# Side-Chain Substitutions in a Nanobody Against a DUF1885 Family Protein

The target is a DUF1885 family protein from Bacillales Family X. Incertae Sedis, and the binder is a nanobody.

Target sequence: MPKSAFVRWTPKGDETVDLATLKAALEAYREKLAKTGEQLGWDYAHYAFPYRIEEKEKDGLPYLELVGHDPVMYRRLLMTAQTVDGIGVVQITLPDDATQGDSNKANELARYLARHYQAELLLFNGRVQYFTVGKK

Starting nanobody sequence: QVQLVESGGGLVQAGGSLRLSCAASGFTGRPFNTYWYRQAPGKEREWVAAIDLFVDSKEYADSVKGRFTISRDNAKNTVYLQMNSLKPEDTAVYYCYVEAARRYWGQGTQVTVSA

Backbone model:
């Protein structure tokens, strides 16, 4: 069974929930890691964000595929963003070929996005974390 | 308002087939993943099958592998469960389930398999 985590929040009145805003949030995270993680032992991409972000579509459904730079360590993650019943939802999916590295990074990204959106996070293991208060 | 409606249940003899449908309405987008669960009298609800929205990944419980097939018609926003080679042990109420903005459950459809 594919495993998914869900970042869920009530969007503000003019907030846009789509792949473009999700991609921007991920790129901001990459840049933030780059600025704080000045350590230079490795290829910078492996420390900051070990994926390239590809925009894809399946049967009319747009999604992001995060494709690992080193497929032995990081193969891929899948993400969607949409509004359902007035609730913003980002779904993060570990496909069947995901590595342990993908799983670890997916949890890291799920928490970042939940903090970014001040959201409820349903984790891959079914536990719930709340980032809905103004603690940043 | 989001609703999930199952249909296609009924009474069938062992070895027979049924096709269940789960029609989703009230979504402004499409459901992400759809799951089938079942619950036999006096037992806990158990997972049966899942279909992933965007990678065509399909998974099955060991007890139904090779007999059940999950599929999706995106144009109709409907998920199907084709149940073949049915056994009395498959007798249960079958529920569709969507995890999205919240947990959405259908009301269930009864499947009864007689010996």
């Amino acid at each position: 069974m594919p495993k998914s985590a869900f970042v869920r929040w009530t969007p503000k009145g003019d907030e846009t929930v789509d792949l473009a805003t999700l991609k921007a949030a991920l790129e901001a995270y990459r840049e933030k890691l780059a600025k704080t993680g000045e350590q230079l032992g490795w290829d910078y991409a492996h420390y900051a964000f070990p994926y390239r972000i590809e925009e894809k579509e399946k049967d009319g459904l747009p999604y992001l595929e995060l494709v690992g730079h080193d497929p032995v360590m990081y193969r891929r993650l899948l993400m969607t963003a949409q509004t359902v019943d007035g609730i913003g939802v980002v779904q993060i999916t570990l496909p069947d070929d995901a590595t342990q590295g993908d799983s670890n990074k997916a949890n890291e990204l799920a928490r970042y996005l939940a903090r970014h959106y001040q959201a409820e996070l349903l984790l891959f293991n079914g536990r719930v974390q709340y980032f809905t208060v103004g603690k940043k | 308002q989001v609703q999930l409606v199952e249909s296609g249940g009924g009474l069938v003899q062992a070895g027979g087939s049924l096709r269940l449908s789960c029609a989703a309405s009230g979504f402004t987008g499409r459901p992400f993943n759809t799951y089938w669960y079942r619950q036999a009298p006096g037992k806990e609800r158990e997972w049966v099958a899942a279909i992933d929205l965007f990678v065509d990944s399909k998974e099955y419980a060991d007890s139904v592998k090779g007999r059940f097939t999950i599929s999706r018609d995106n144009a109709k926003n409907t998920v199907y469960l084709q149940m073949n080679s049915l056994k009395p042990e498959d007798t249960a109420v079958y529920y569709c389930y969507v995890e999205a903005a919240r947990r959405y459950w259908g009301q269930g459809t009864q499947v009864t398999v007689s010996a």

Every structure and every outcome below is a structure prediction model's opinion of the interface; nothing was measured in a laboratory.

## Trial 1: G29S/Y104F

Variant G29S/Y104F was compared with the starting design, which served as the first working design, and its predicted affinity for the target was about the same. Residues are numbered sequentially along each chain. Gly29 sits in the binder's CDR1 loop, where it made only slight contact with the target's Gln82; Ser29 formed a hydrogen bond with that residue. Tyr104, in CDR3, had a hydrogen bond to the target's Asp85. Phe104 lacks the hydroxyl group and kept no steady contact with the target. The binder also shifted in its modelled pose, and several CDR1 and CDR2 contacts rearranged. One polar contact gained and one lost may roughly have offset each other. The working design stayed as it was.

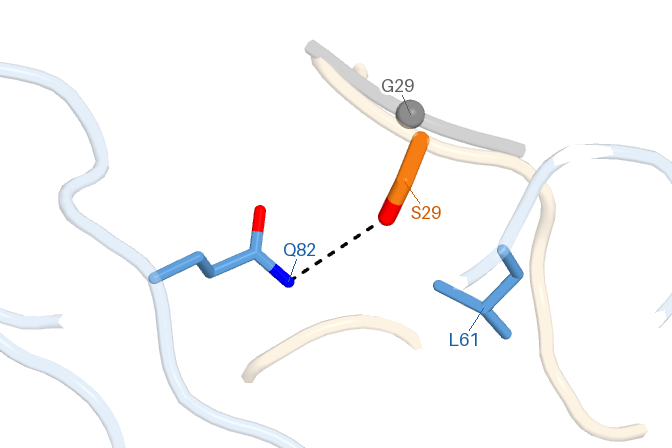
Close-up of G29S, with the old side chain in gray, the new one in orange and the target's Leu61 and Gln82 in blue, the old binder being laid onto the new pose. Each close-up shows one of several predicted models, with close polar atoms joined by dashes; a bond that most other predictions lack is treated as absent in the text.

## Trial 2: R30L/A101L

The trial of R30L/A101L had this consequence: binding was predicted to worsen. In the working design, the side chain of Arg30 in CDR1 hydrogen-bonded to the backbone of the target's Asp59, something leucine cannot do. Ala101, in CDR3, packed against the target's Val84 and Ile87. The model could not place the variant with confidence, so its new contacts are unknown. Leucine is bulkier than alanine, and a lack of room at position 101 may have contributed, though the two substitutions were not separated. The working design was retained.

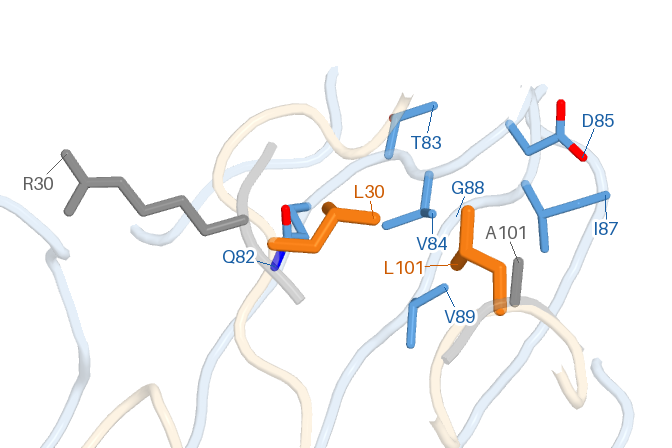
Close-up of A101L and R30L, with the variant laid onto the earlier design's pose, near the target's Gln82, Thr83, Val84, Asp85, Ile87, Gly88 and Val89.

## Trial 3: N33R/F54D

N33R/F54D made predicted binding weaker. Asn33, in CDR1, had a hydrogen bond to the target's Ser4. Phe54, in CDR2, packed against four target residues: Tyr63, Leu78, Thr80 and Thr93. No reliable placement emerged for the variant. Aspartate is charged and much smaller than phenylalanine, so it is probably a poor replacement in a pocket lined partly by Tyr63 and Leu78. Arg33 arrived at the same time, however, and its share of the loss is unknown. The working design did not change.

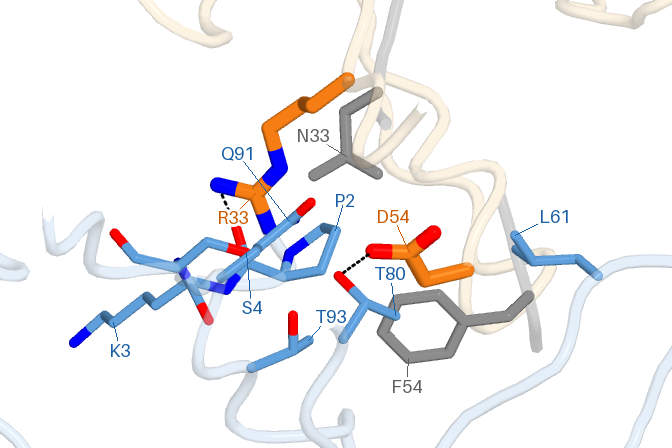
Close-up of F54D and N33R with the target's Pro2, Lys3, Ser4, Leu61, Thr80, Gln91 and Thr93.

## Trial 4: R30S/F54L

Variant R30S/F54L had a higher predicted affinity for the target than the working design. Ser30 gave up the arginine's hydrogen bond to the backbone of Asp59 and rested against the target's Gln82 instead. Leu54 still packed against Tyr63 and Leu78 but no longer against Thr80 or Thr93. Elsewhere in CDR1, the binder's Phe32 lost its contact with the target's Gln91. Leucine kept the nonpolar character of position 54, but the contacts as a whole became fewer, so they do not explain the gain. Nor can it be assigned to either substitution alone. Both were carried forward into a new working design.

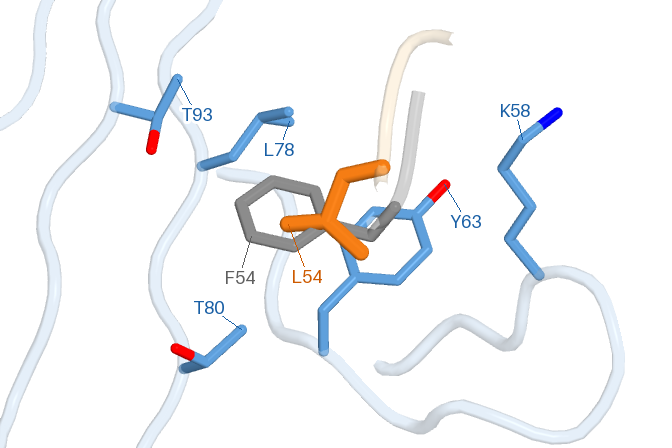
Close-up of F54L with the target's Lys58, Tyr63, Leu78, Thr80 and Thr93.

## Trial 5: S30R/Y104V

The consequence of S30R/Y104V was a large one: binding was predicted to become far worse. S30R restored the arginine of the starting design in place of the serine that packed against the target's Gln82. Y104V removed the CDR3 tyrosine and its hydrogen bond to Asp85. The variant's pose was too uncertain to show what replaced these contacts. Valine has neither a hydroxyl group nor an aromatic ring. Because Y104F had been tolerated alongside G29S, the missing ring may matter more than the missing hydroxyl, but S30R clouds that reading. The working design from Trial 4 stood.

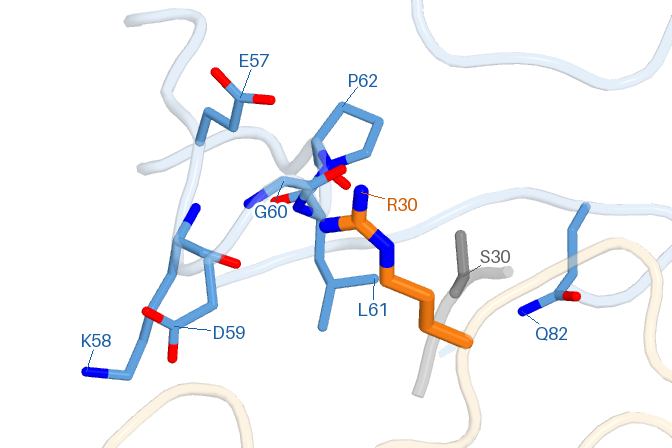
Close-up of S30R, with the variant laid onto the earlier design's pose, near the target's Glu57, Lys58, Asp59, Gly60, Leu61, Pro62 and Gln82.

## Trial 6: Y35N/E99D

Y35N/E99D made predicted binding much weaker. Tyr35, in CDR1, packed against the target's Met1. Glu99, in CDR3, formed a salt bridge with the target's Arg8 and also packed against Phe6 and Leu122. The model offered no dependable pose for the variant. Aspartate keeps the negative charge of glutamate on a shorter side chain, which may have reached Arg8 less well. Asn35, smaller and more polar than tyrosine, could also have weakened the contact with Met1. The pair was not carried forward.

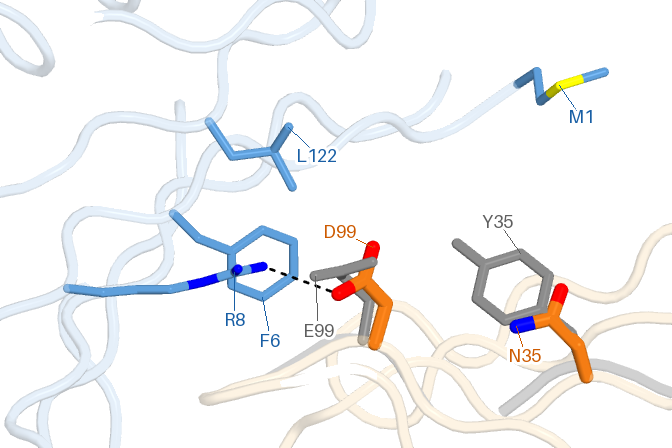
Close-up of E99D and Y35N with the target's Met1, Phe6, Arg8 and Leu122.

## Trial 7: N33V/E59D

Variant N33V/E59D had about the same predicted affinity for the target as the working design. By this stage Asn33 made only slight contact with the target's Pro2, Ser4 and Gln91, and Val33 kept just a light touch on Gln91. Glu59, in CDR2, had hydrogen-bonded to the backbone of Met1 and packed against it; the shorter Asp59 kept the packing but lost the hydrogen bond. Meanwhile, the binder's Phe32 gained contacts with the target's Thr80 and Gln91. Those gains may have compensated for the lost bond. The working design was left alone.

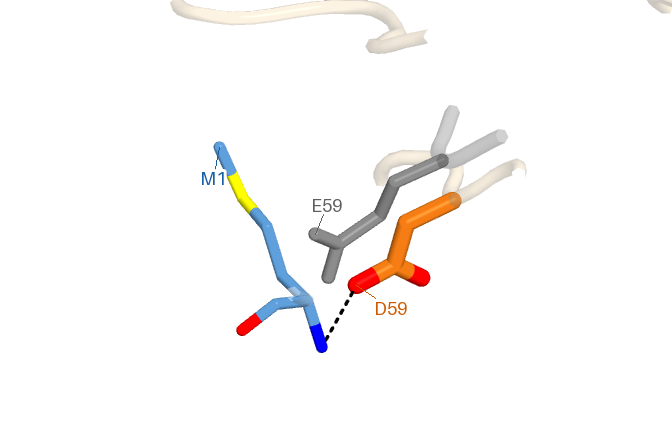
Close-up of E59D with the target's Met1.

## Trial 8: E99F

The consequence of E99F, tested alone, was that binding was predicted to become far worse. Glu99 bridged to the target's Arg8 while packing against Phe6 and Leu122. Phenylalanine could suit the nonpolar neighbors, but it has no charge to pair with Arg8. Although the variant could not be placed confidently, the loss of that charge is the likeliest reason for the result. Glu99 remained in the working design.

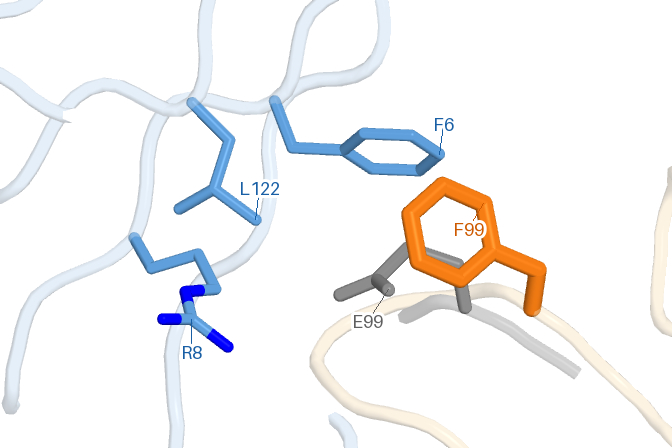
Close-up of E99F with the target's Phe6, Arg8 and Leu122.

## Trial 9: A101R

A101R made predicted binding much weaker. Ala101 packed its small, nonpolar side chain against the target's Val84 and Ile87. Arginine is long and positively charged, a poor match for those two residues on grounds of both size and polarity. The model settled on no trustworthy pose, so where the arginine would go is unknown. This was a single substitution, so the predicted loss belongs to position 101 itself. The working design kept its alanine.

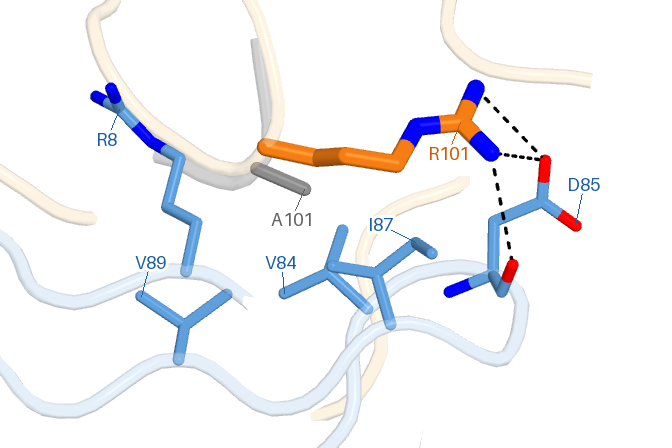
Close-up of A101R with the target's Arg8, Val84, Asp85, Ile87 and Val89.

## Trial 10: F32G/R102N

Variant F32G/R102N had a lower predicted affinity for the target than the working design. Phe32, in CDR1, packed against the target's Gln82 and Val84. Arg102, in CDR3, made only light contact with Arg8 and Asp85. Glycine has no side chain with which to replace the phenylalanine's packing, which probably accounts for some of the loss. The contribution of Asn102 cannot be separated, and the variant's pose was uncertain. Neither substitution was adopted.

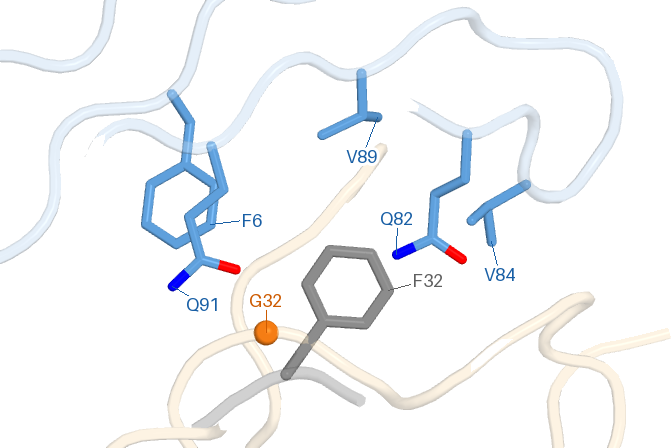
Close-up of F32G with the target's Phe6, Gln82, Val84, Val89 and Gln91.

## Trial 11: Y35W/D56E

For Y35W/D56E, the consequence was that binding was predicted to worsen. Tyr35 packed against the target's Met1, and Asp56, in CDR2, formed a salt bridge with the target's Lys58. Tryptophan is still aromatic and glutamate is still negative, but both are larger than the residues they replaced. That extra size may have been hard to accommodate at one position or both. Without a confident pose, the model could not show which. The working design continued unchanged.

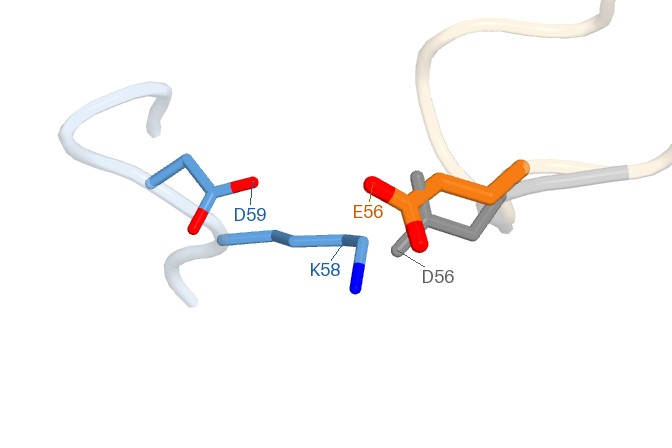
Close-up of D56E with the target's Lys58 and Asp59.

## Trial 12: V55Y

V55Y made no real difference to predicted binding. Val55, in CDR2, packed against the target's Pro95. Tyr55 gave up that contact and only grazed Lys58, while the binder's Ala50 gained packing against the target's Pro2. One small nonpolar contact seems to have been exchanged for another. The working design kept its valine.

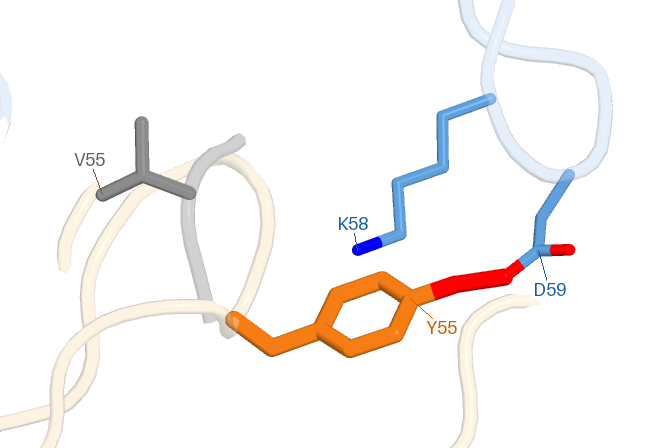
Close-up of V55Y, with the old binder laid onto the new pose, near the target's Lys58 and Asp59.

## Trial 13: N33A

Variant N33A had a higher predicted affinity for the target than the working design. Asn33 had made only slight contact with the target's Pro2, Ser4 and Gln91, and Ala33 had no steady contact at all. The listed contacts therefore do not explain the improvement. Since this was a single substitution, the predicted gain can at least be credited to it. Ala33 joined Ser30 and Leu54 in the new working design.

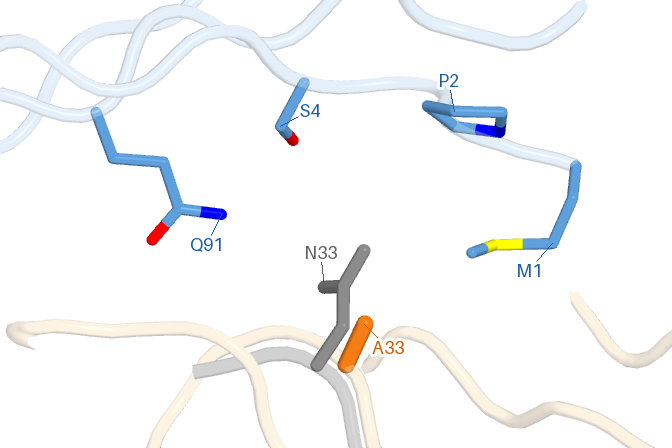
Close-up of N33A with the target's Met1, Pro2, Ser4 and Gln91.

## Trial 14: L53E

The consequence of L53E was that binding was predicted to worsen. Leu53, in CDR2, packed against the target's Asp59. Glu53 placed a negative charge close to that negatively charged residue, and repulsion between them is the probable reason for the loss. The working design kept Leu53.

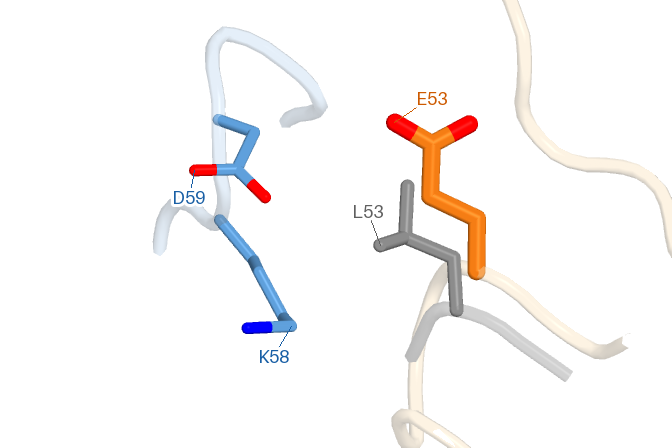
Close-up of L53E with the target's Lys58 and Asp59.

## Trial 15: G29L/S57Y

G29L/S57Y made predicted binding much stronger. In CDR1, neither Gly29 nor Leu29 had a steady contact with the target. In CDR2, Ser57 had only brushed the target's Asp96, whereas Tyr57 packed against Met1 and Pro2. The binder's Pro31 also gained packing against Thr80 and Gln82, along with a hydrogen bond from its backbone to Gln91. There were losses too: the backbone of Val2 and the side chain of Tyr104 each gave up a hydrogen bond to Asp85. Glu59 no longer sat close to the like-charged Asp96. Tyrosine's large aromatic ring probably suits Met1 and Pro2 better than small, polar serine, but Leu29 may have helped indirectly. Both substitutions entered the working design.

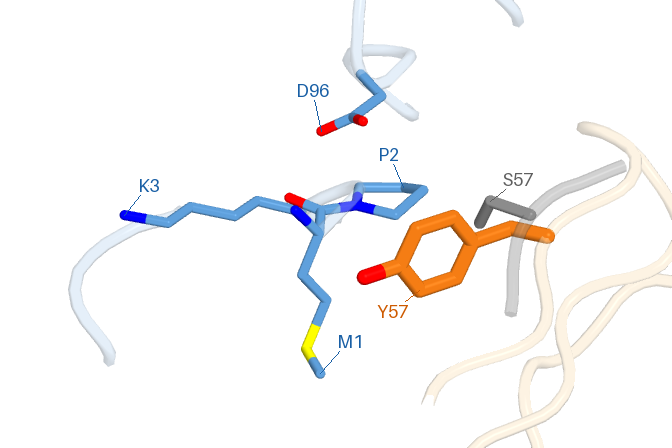
Close-up of S57Y with the target's Met1, Pro2, Lys3 and Asp96.

## Trial 16: S30W/P31F

Variant S30W/P31F had a far lower predicted affinity for the target than the working design. Ser30 had made slight contact with the target's Leu61; Trp30 packed against both Asp59 and Leu61. Phe31 kept the proline's packing against Leu61, Thr80 and Gln82 but lost the backbone hydrogen bond to Gln91. In CDR3, Ala101 gained a backbone hydrogen bond to Arg8, while Glu99 lost packing against Arg8 and Tyr104 lost packing against Val84. Two bulky aromatic residues side by side may have disturbed the fit, despite the added contact at position 30. Neither was carried forward.

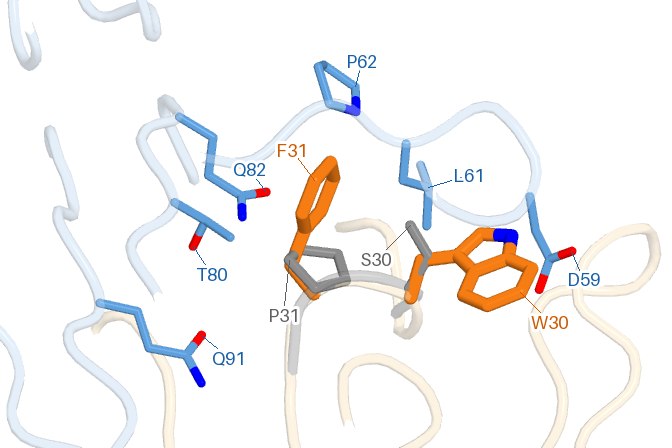
Close-up of P31F and S30W with the target's Asp59, Leu61, Pro62, Thr80, Gln82 and Gln91.

## The final design

The overall best was the design from Trial 15, which carries G29L, R30S, N33A, F54L and S57Y. Its binding was predicted to be far better than that of the starting design, and its modelled interface was confident.

Final nanobody sequence: QVQLVESGGGLVQAGGSLRLSCAASGFTLSPFATYWYRQAPGKEREWVAAIDLLVDYKEYADSVKGRFTISRDNAKNTVYLQMNSLKPEDTAVYYCYVEAARRYWGQGTQVTVSA

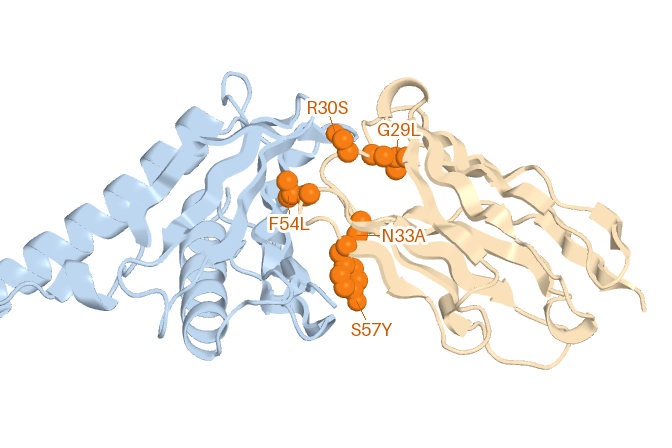
The whole final complex, with the target in pale blue, the binder in pale orange and the side chains that differ from the start as orange spheres.

## What this target wants from a binder

The predictions favor a CDR3 with glutamate at position 99, facing the target's Arg8, Phe6 and Leu122. Phenylalanine there was predicted to be far worse, and aspartate also fared badly, though alongside Y35N. Position 101 favors a small, nonpolar residue against Val84 and Ile87: arginine alone was strongly disfavored, and leucine did poorly in a pair. At position 104 an aromatic ring seems useful, but both tests there were paired.

In CDR2, position 54 favors a nonpolar side chain against Tyr63 and Leu78, with leucine in the best design and aspartate in a weaker pair. Position 53 should avoid negative charge near Asp59. Asp56 pairs with Lys58, and its longer relative glutamate appeared only in a losing pair. Tyr57 offers an aromatic surface to Met1 and Pro2, although its benefit was never separated from that of Leu29. Position 55 tolerated either valine or tyrosine.

In CDR1, alanine is favored at position 33, for reasons the contacts leave open. Phe32 and Pro31 supply packing around Gln82, and replacing either one accompanied a loss, each time with a second substitution present. Serine is the favored choice at position 30, where arginine, leucine and tryptophan all appeared in losing pairs. Tyr35 likewise seems best kept, with the same caution.

Overall, the predictions favor well-matched nonpolar packing and opposite charges facing Arg8 and Lys58. They advise against negative charge beside Asp59 and bulk beside Val84 and Ile87.